Designing a minibinder against ribonuclease VapC

The target is ribonuclease VapC from Luteitalea: MTTPVHLDTSFLVRSVCPENVEAASLLEWLEQGRPVMISAMVWAEFLCGPLTDGQRTLAMQVVGEPVAVGGREAELAARLYNTSGRRRGSLADCLIAAAAIEGGAPLATADNSFARFADAGLLLA

The starting binder has 91 residues: DLRLFERFLEDFFRDIFGGDFDPSQRVYVRLLAQAIKKAWRREFGTPLPDFDEEAFERELRRGRSSPEDARKLLRRLARFFARGAERRRRR

Co-folded model of the target and the binder:
């Protein structure tokens, strides 16, 4: 019925700023009752940014409990890394993509580089 | 716990009225309403009772109300939520 959507860090950051198109997309999904999810990797990166308590609480309320990164996600992330050019510093993106793939959900992102994972099964929202 | 919900509302609106808040941004106003509804459901397990989203939007859109005006609205909503939660427990 309602397939969940995963957010990457870029999308989540932009979605809590109302002038960005990502905020409108997030609102539409919330109003439709669509589950909105993030991996623990996204949550960690988001919290490393300069946040107010209100921004943190807003994100927490709308996305719910972050999805754990387990062995399956780690193995898929390594495969994504090894087959997409082994770019230094890209392992976090691979973990984020792996979480979406394992969760059967498309990934919403403001980062065009995620398109490189399409052949591995990543759908973009 | 209603105290955590009231803290969320106070912190959230302190940041909004301390920044570049634009009440004509209907997406933002509706996103705030969604956050409030989800925070309530997460805390109490039920849909938010008697929350009038249109009244909420109208209060925010009445221009750049002082932080004191927004806090008054939030305190009224918090007290309303507390009374509703107490009555629900008695049933």
């Amino acid at each position: 019925m309602t397939t969940p959507v995963h957010l990457d860090t870029s999308f989540l950051v932009r979605s809590v700023c109302p002038e960005n198109v990502e905020a409108a997309s997030l609102l539409e999904w919330l109003e439709q009752g669509r589950p909105v999810m993030i991996s623990a990797m996204v949550w960690a990166e988001f919290l490393c940014g300069p946040l107010t308590d209100g921004q943190r609480t807003l994100a927490m309320q709308v996305v719910g409990e972050p999805v754990a990164v387990g062995g399956r996600e780690a193995e898929l992330a390594a495969r994504l890394y090894n087959t997409s050019g082994r770019r230094r510093g890209s392992l976090a993106d691979c973990l984020i993509a792996a979480a979406a793939i394992e969760g059967g959900a498309p990934l919403a992102t403001a980062d065009n580089s995620f398109a490189r994972f399409a052949d591995a099964g990543l759908l973009l929202a | 716990d209603l105290r955590l919900f009231e803290r969320f509302l106070e912190d959230f609106f302190r940041d909004i009225f301390g920044g570049d808040f634009d009440p004509s941004q209907r997406v933002y106003v509706r996103l705030l309403a969604q956050a409030i509804k989800k925070a309530w459901r997460r805390e109490f397990g039920t849909p938010l009772p008697d929350f009038d989203e249109e009244a909420f939007e109208r209060e925010l859109r009445r221009g750049r109300s002082s932080p004191e005006d927004a806090r008054k609205l939030l305190r009224r909503l918090a007290r309303f939520f507390a009374r509703g939660a107490e009555r629900r427990r008695r049933r």

All structures and binding effects here come from a model's predictions and scoring, not from measurement.

1. What happens with arginine in place of both Tyr28 and Gly84 in the binder? Tyr28, on helix 2, rests against the target's Pro18, while Gly84, on helix 4, has no lasting target contact. The candidate scores below the starting sequence, which remains the working design. The model cannot place it reliably, perhaps because arginine is a poor substitute for a ring lying against proline.

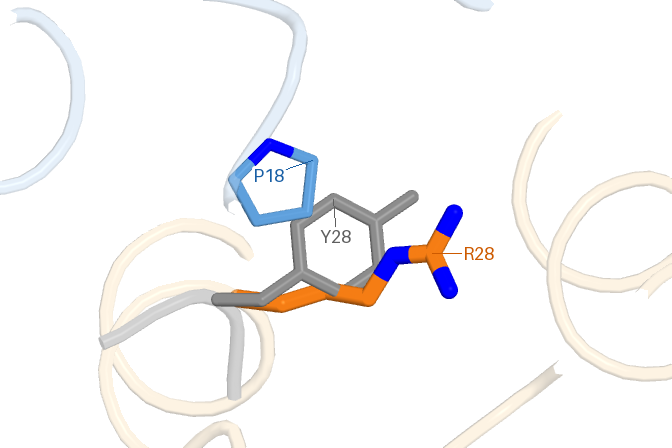
Arginine (orange) in place of the binder's Tyr28 (gray), with the target's Pro18 in blue. In every panel, a dashed line is a polar contact in that particular model; some don't hold up in repeat predictions, and the text doesn't count them.

2. How does helix 2 take asparagine in place of Val27, phenylalanine in place of Tyr28 and lysine in place of Leu31? Val27 touches the target's Ala23, Ala24 and Leu27, Tyr28 its Pro18, and Leu31 its Leu26. These mutations are predicted to diminish binding sharply. No dependable complex emerges, plausibly because polar groups now face a hydrophobic patch.

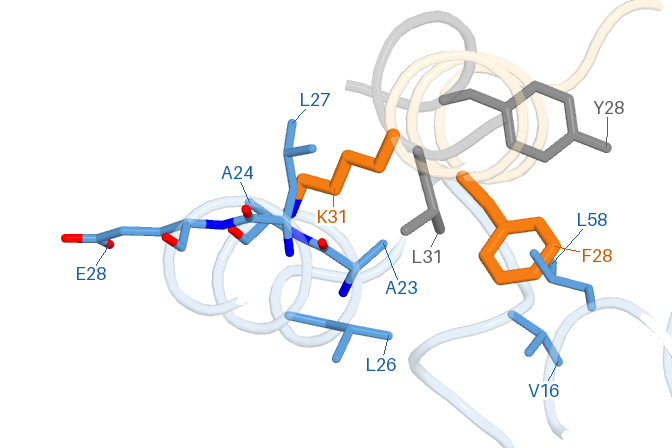
Lysine and phenylalanine in place of Leu31 and Tyr28, with target residues including Ala23, Leu26 and Leu27.

3. What about aspartate in place of Ala35 and arginine in place of Ala39, further along helix 2? Ala35 grazes the target's Leu58, Gln61 and Val62, and Ala39 sits against that glutamine, sharing a backbone hydrogen bond. This candidate is far inferior by the score. Its position is uncertain, but the helices probably approach too closely here for larger, charged side chains.

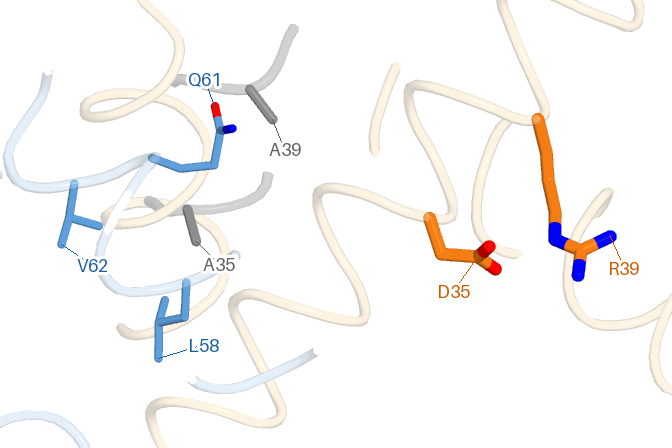
Aspartate and arginine in place of Ala35 and Ala39, with the target's Leu58, Gln61 and Val62.

4. What comes of tyrosine in place of Phe8, asparagine in place of Asp15 and glutamate in place of Lys38? On helix 1, Phe8 meets the target's Thr57 and Gln61, and Asp15 hydrogen-bonds to its Thr52. Lys38, on helix 2, lies against the target's Gln61 and Val62. Predicted binding falls steeply. The model finds no convincing arrangement, and any of the mutations could be responsible.

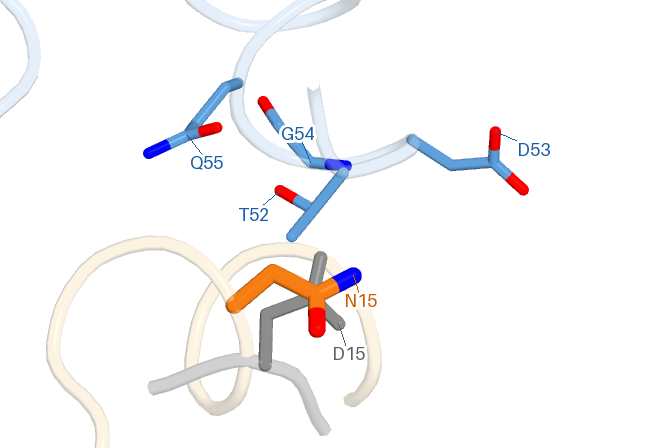
Asparagine in place of Asp15, with the target's Thr52 through Gln55.

5. How does the binder fare with methionine in place of Phe12 and aspartate in place of Lys38? Phe12, on helix 1, contacts the target's Gly54 and Leu58, and Lys38 its Gln61 and Val62. It scores far below the working design and has no reliable placement. Both candidates with an acid at position 38 fare badly, suggesting that lysine's long chain or positive charge is useful, though neither isolates it.

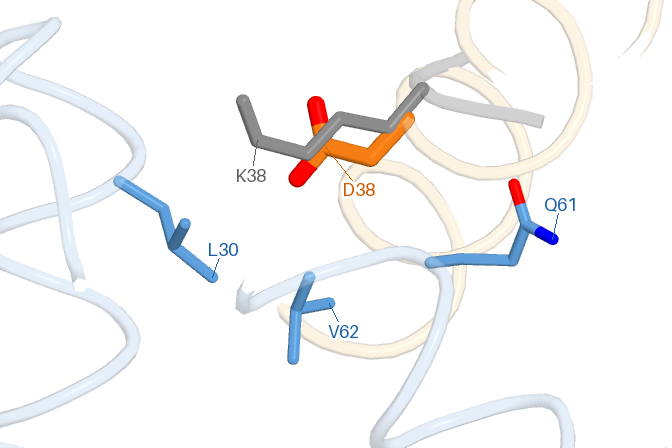
Aspartate in place of Lys38, with the target's Leu30, Gln61 and Val62.

6. What follows from phenylalanine in place of Asp15, valine in place of Tyr28 and isoleucine in place of Leu31? The original residues meet the target's Thr52, Pro18 and Leu26, respectively. The combination is predicted to diminish binding, and its geometry is unresolved. Phenylalanine cannot supply aspartate's side-chain hydrogen bond, while valine and isoleucine branch near the backbone and may suit helix 2 less well.

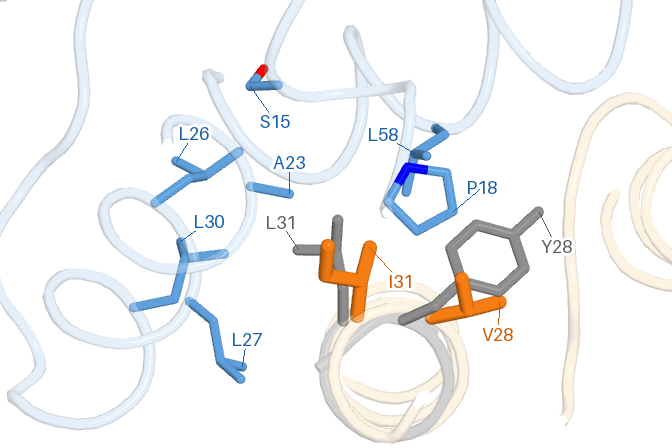
Isoleucine and valine in place of Leu31 and Tyr28, with target residues including Pro18, Leu26 and Leu58.

7. Does anything change with proline in place of Phe21 and alanine in place of both Asp22 and Arg88? The first two lie in the loop after helix 1 and the third on helix 4, all without steady target contact. The candidate scores above the working design and replaces it. The new residues stay off the target, but the binder's Arg42 gains a hydrogen bond to the backbone of the target's Gln61. Proline may help indirectly by stiffening the loop.

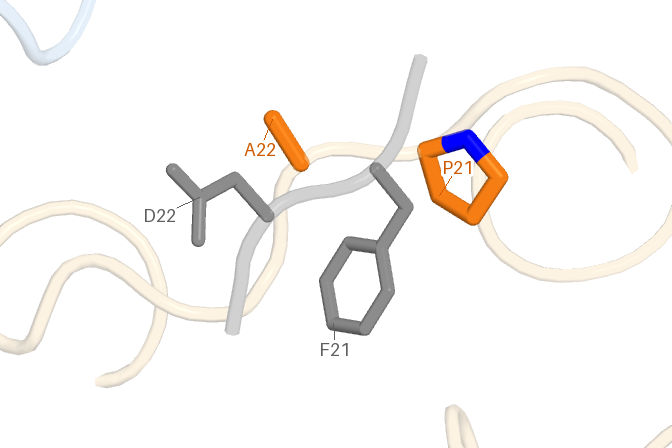
Proline and alanine in place of the binder's Phe21 and Asp22.

8. What is the effect of phenylalanine in place of Gln25 and asparagine in place of Arg30? Gln25, in the loop, touches the target's Pro18. Arg30, on helix 2, leans on the target's Leu27 and forms a salt bridge with its Glu31. By the score, the result is far inferior. No trustworthy complex appears, and losing the salt bridge is one likely cause, since asparagine is short and neutral.

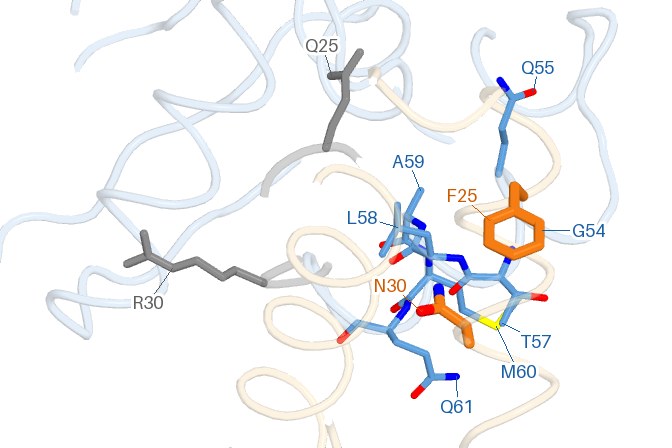
Phenylalanine and asparagine in place of Gln25 and Arg30, with target residues including Gly54, Leu58 and Gln61.

9. What if isoleucine goes in place of both Phe8 and Gln34, and serine in place of Ala39? Phe8 contacts the target's Thr57 and Gln61, while on helix 2 Gln34 meets its Leu30 and Ala39 its Gln61. This version scores below the working design. Ile34 and Ser39 keep their partners, with Ser39 adding a backbone hydrogen bond, and Val27 gains contact with the target's Leu27. However, Ile8 only brushes the target's Thr57 and Arg42 loses its hydrogen bond, suggesting a looser fit around the target's Gln61.

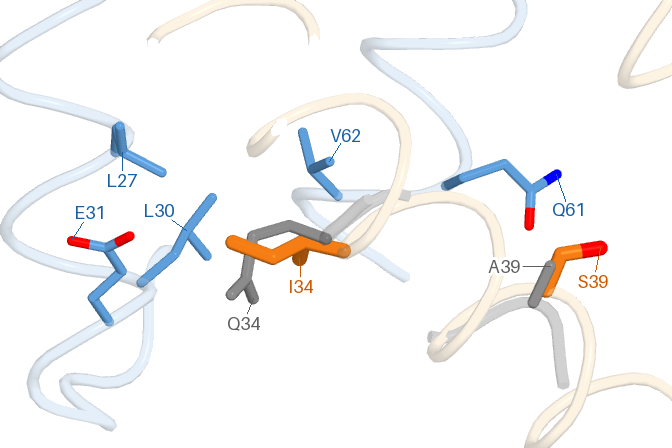
Isoleucine and serine in place of Gln34 and Ala39, with target residues including Leu30 and Gln61.

10. Does proline in place of the binder's Glu53 matter? This helix 3 residue makes no consistent contact with the target. The mutation is predicted to diminish binding. The model no longer settles on a placement, possibly because proline, lacking a backbone amide hydrogen, disturbs a helix that supports the binding face.

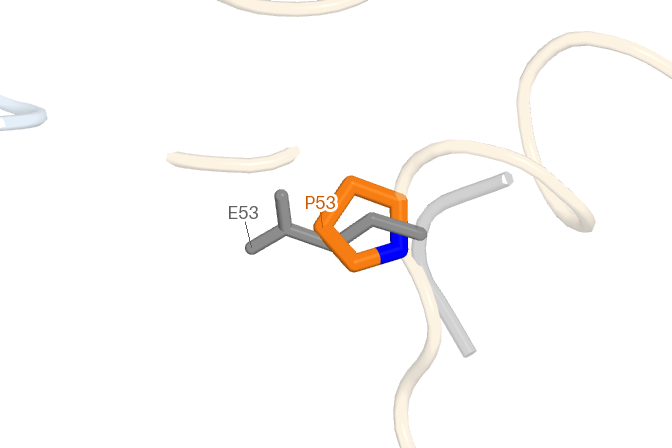
Proline in place of the binder's Glu53.

11. How about isoleucine in place of Phe8, together with leucine in place of Ala78? Phe8 lies against the target's Thr57 and Gln61, whereas Ala78, on helix 4, has no regular target partner. The pair is superior by the score and is carried forward. Ile8 keeps both contacts, and the binder's Asp11 now hydrogen-bonds to the target's Thr57 and touches its Asp53, despite their like charges. Lys38 loses contact with the target's Gln61. Since Ile8 also appears in candidate 9, its value may depend on context, or Leu78 may help through the binder's fold.

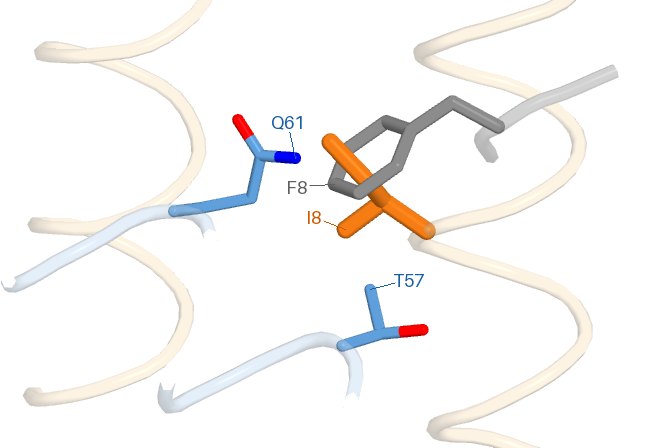
Isoleucine in place of Phe8, with the target's Thr57 and Gln61.

12. What do threonine in place of Ile8 and methionine in place of Arg42 do? Ile8 touches the target's Thr57 and Gln61, and Arg42, on helix 2, hydrogen-bonds to that glutamine, including its backbone. The candidate scores far below the working design. Its binding geometry is unclear, but methionine cannot reproduce arginine's hydrogen bonds and threonine offers less hydrophobic surface, so both may contribute.

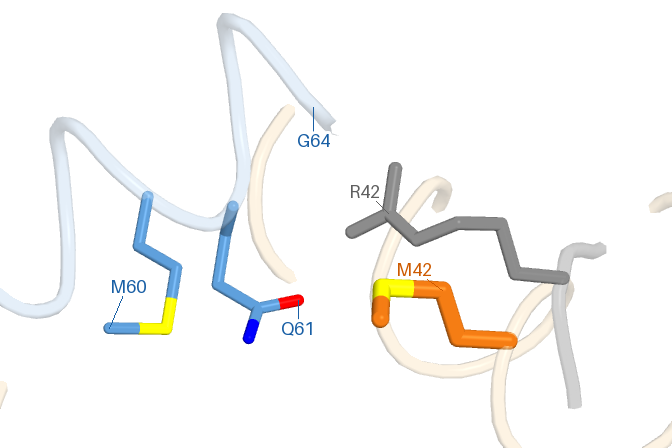
Methionine in place of Arg42, with the target's Met60, Gln61 and Gly64.

13. Where does arginine in place of Tyr28 lead when paired with valine in place of Leu77? Tyr28 now touches the target's Pro18 and Leu58, while Leu77, on helix 4, has no stable target contact. The candidate is inferior by the score. Arg28 reaches the proline but not the leucine, and although Lys38 regains the target's Gln61, Ile8 loses it. Asp11 picks up the target's Gly54 but gives up its hydrogen bond. Tyrosine's broad ring probably fills this hydrophobic site better.

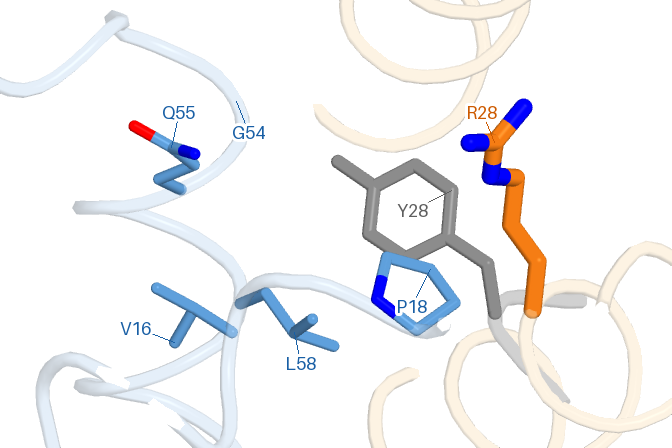
Arginine in place of Tyr28, with target residues including Val16, Pro18 and Leu58.

14. And valine in place of Leu9, leucine in place of Phe12 and arginine in place of Tyr28? Leu9, on helix 1, has no steady target partner, Phe12 now just skims the target's Gly54, and Tyr28 meets its Pro18 and Leu58. Together they are predicted to diminish binding greatly. There is no reliable complex to inspect, though removing two aromatic rings and shortening Leu9 might weaken both interface and fold.

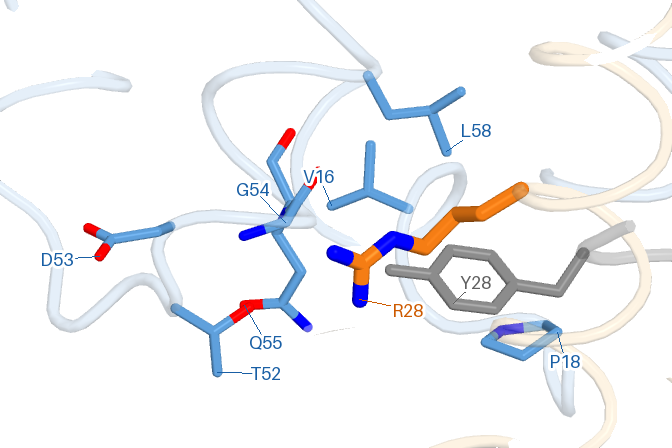
Arginine in place of Tyr28, with target residues including Pro18, Gly54 and Leu58.

15. What does leucine in place of Asp11 do alone? This helix 1 aspartate sits against the target's similarly charged Asp53 and hydrogen-bonds to its Thr57. The mutant scores below the working design. Leu11 touches the target's Asp53 and Gly54 but loses its Thr57, and the binder's Glu53 ends up near the target's Glu31. The hydrogen bond seems worth more than relief from the local repulsion.

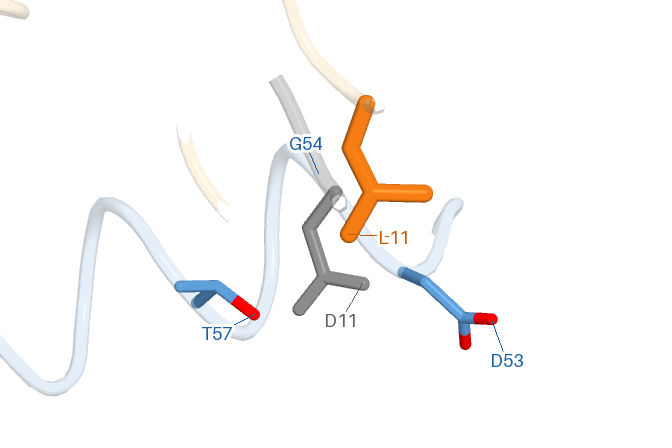
Leucine in place of Asp11, with the target's Asp53, Gly54 and Thr57.

16. Does methionine in place of Leu32 make a difference? From helix 2, Leu32 makes only glancing contact with the target's Leu58. The mutation is predicted to boost binding and joins the working design. Met32 touches just as lightly, but neighbouring Leu31 gains contact with the target's Ala23. Flexible methionine may let the helix settle more snugly.

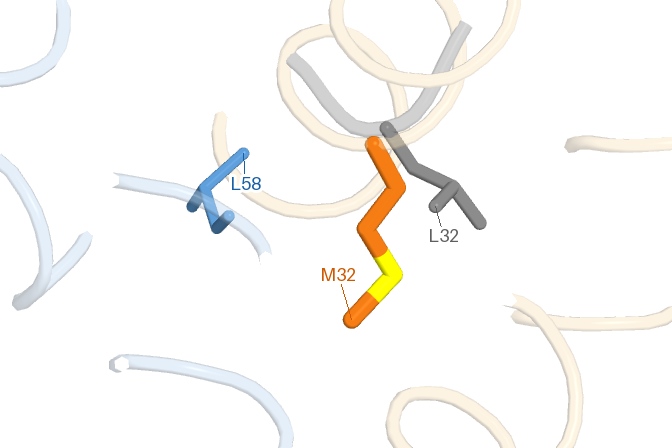
Methionine in place of Leu32, with the target's Leu58.

17. What results from threonine in place of Ser24, asparagine in place of Glu59 and valine in place of Leu73? Ser24, in the loop, grazes the target's Pro18, and the others, on helices 3 and 4, have no persistent target contact. The candidate is superior by the score, so all three mutations are kept. None of the new residues steadily touches the target, and the contacts do not explain the gain.

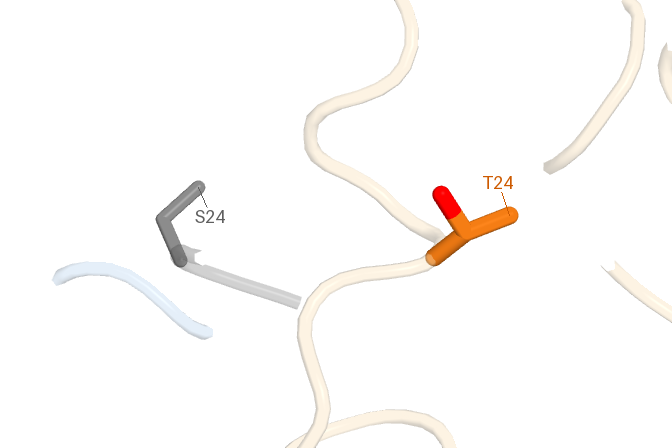
Threonine in place of the binder's Ser24.

18. How does the design respond to alanine in place of Phe12, valine in place of Ala35 and leucine in place of Ala39? Phe12 now rests on the target's Thr57 and Leu58, and both alanines on its Gln61. The candidate scores far below the working design and cannot be placed with confidence. Removing the ring may leave a hollow, while the larger side chains may crowd the glutamine, consistent with candidate 3.

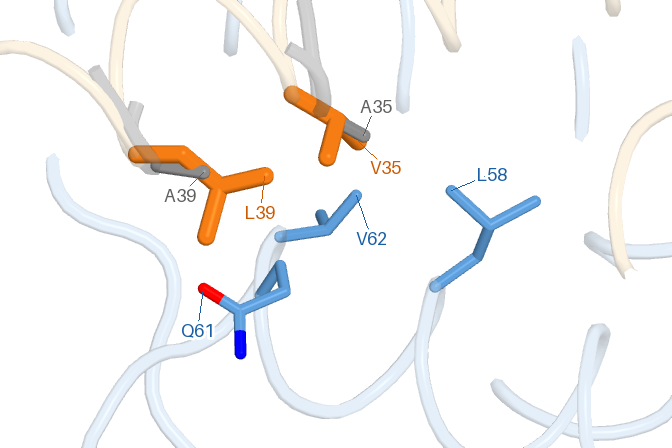
Valine and leucine in place of Ala35 and Ala39, with the target's Leu58, Gln61 and Val62.

The best design overall is candidate 17: DLRLFERILEDFFRDIFGGDPAPTQRVYVRLMAQAIKKAWRREFGTPLPDFDEEAFERNLRRGRSSPEDARKVLRRLLRFFARGAERARRR

It carries the mutations of candidates 7, 11, 16 and 17, scores far above the start and has a confidently predicted interface. Most of its mutations make little or no contact with the target, which suggests that they help by supporting the existing binding face.

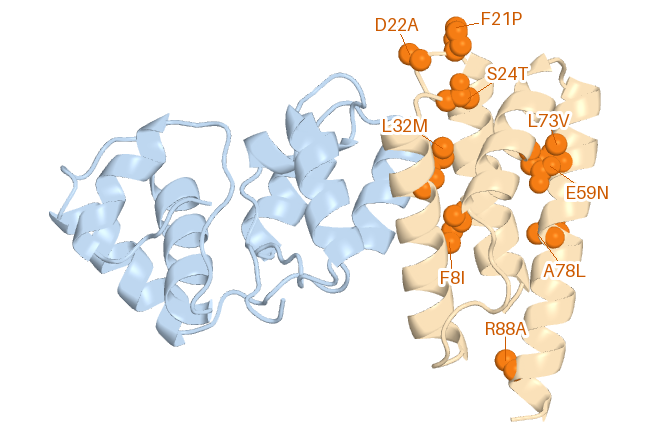
The final complex, with the target pale blue, the binder pale orange and side chains that differ from the start as orange spheres.

Against this target, the predictions favor a hydrophobic centre on binder helices 1 and 2. Val27 and Leu31 supply nonpolar side chains for the patch around the target's Ala23, Leu26 and Leu27. Aromatic Phe12 and Tyr28 meet the target's Leu58, with the tyrosine also covering its Val16 and Pro18. Around the target's Gln61, the preferred binder residues are a hydrophobic one at position 8, small alanines at 35 and 39, and a hydrogen-bonding arginine at 42.

At the edges, the favored design pairs Arg30 with the target's Glu31 and Arg14 with its Asp53. Asp11 and Asp15 hydrogen-bond to the target's Thr57 and Thr52, and Lys38 lies along its Leu30 and Val62. Although most mutations appear only in groups, the predictions argue against positive charge at binder positions 28 and 31, bulk at 35 and 39, an acid at 38, proline at 53, and giving up the polar contacts at 11, 15, 30 and 42.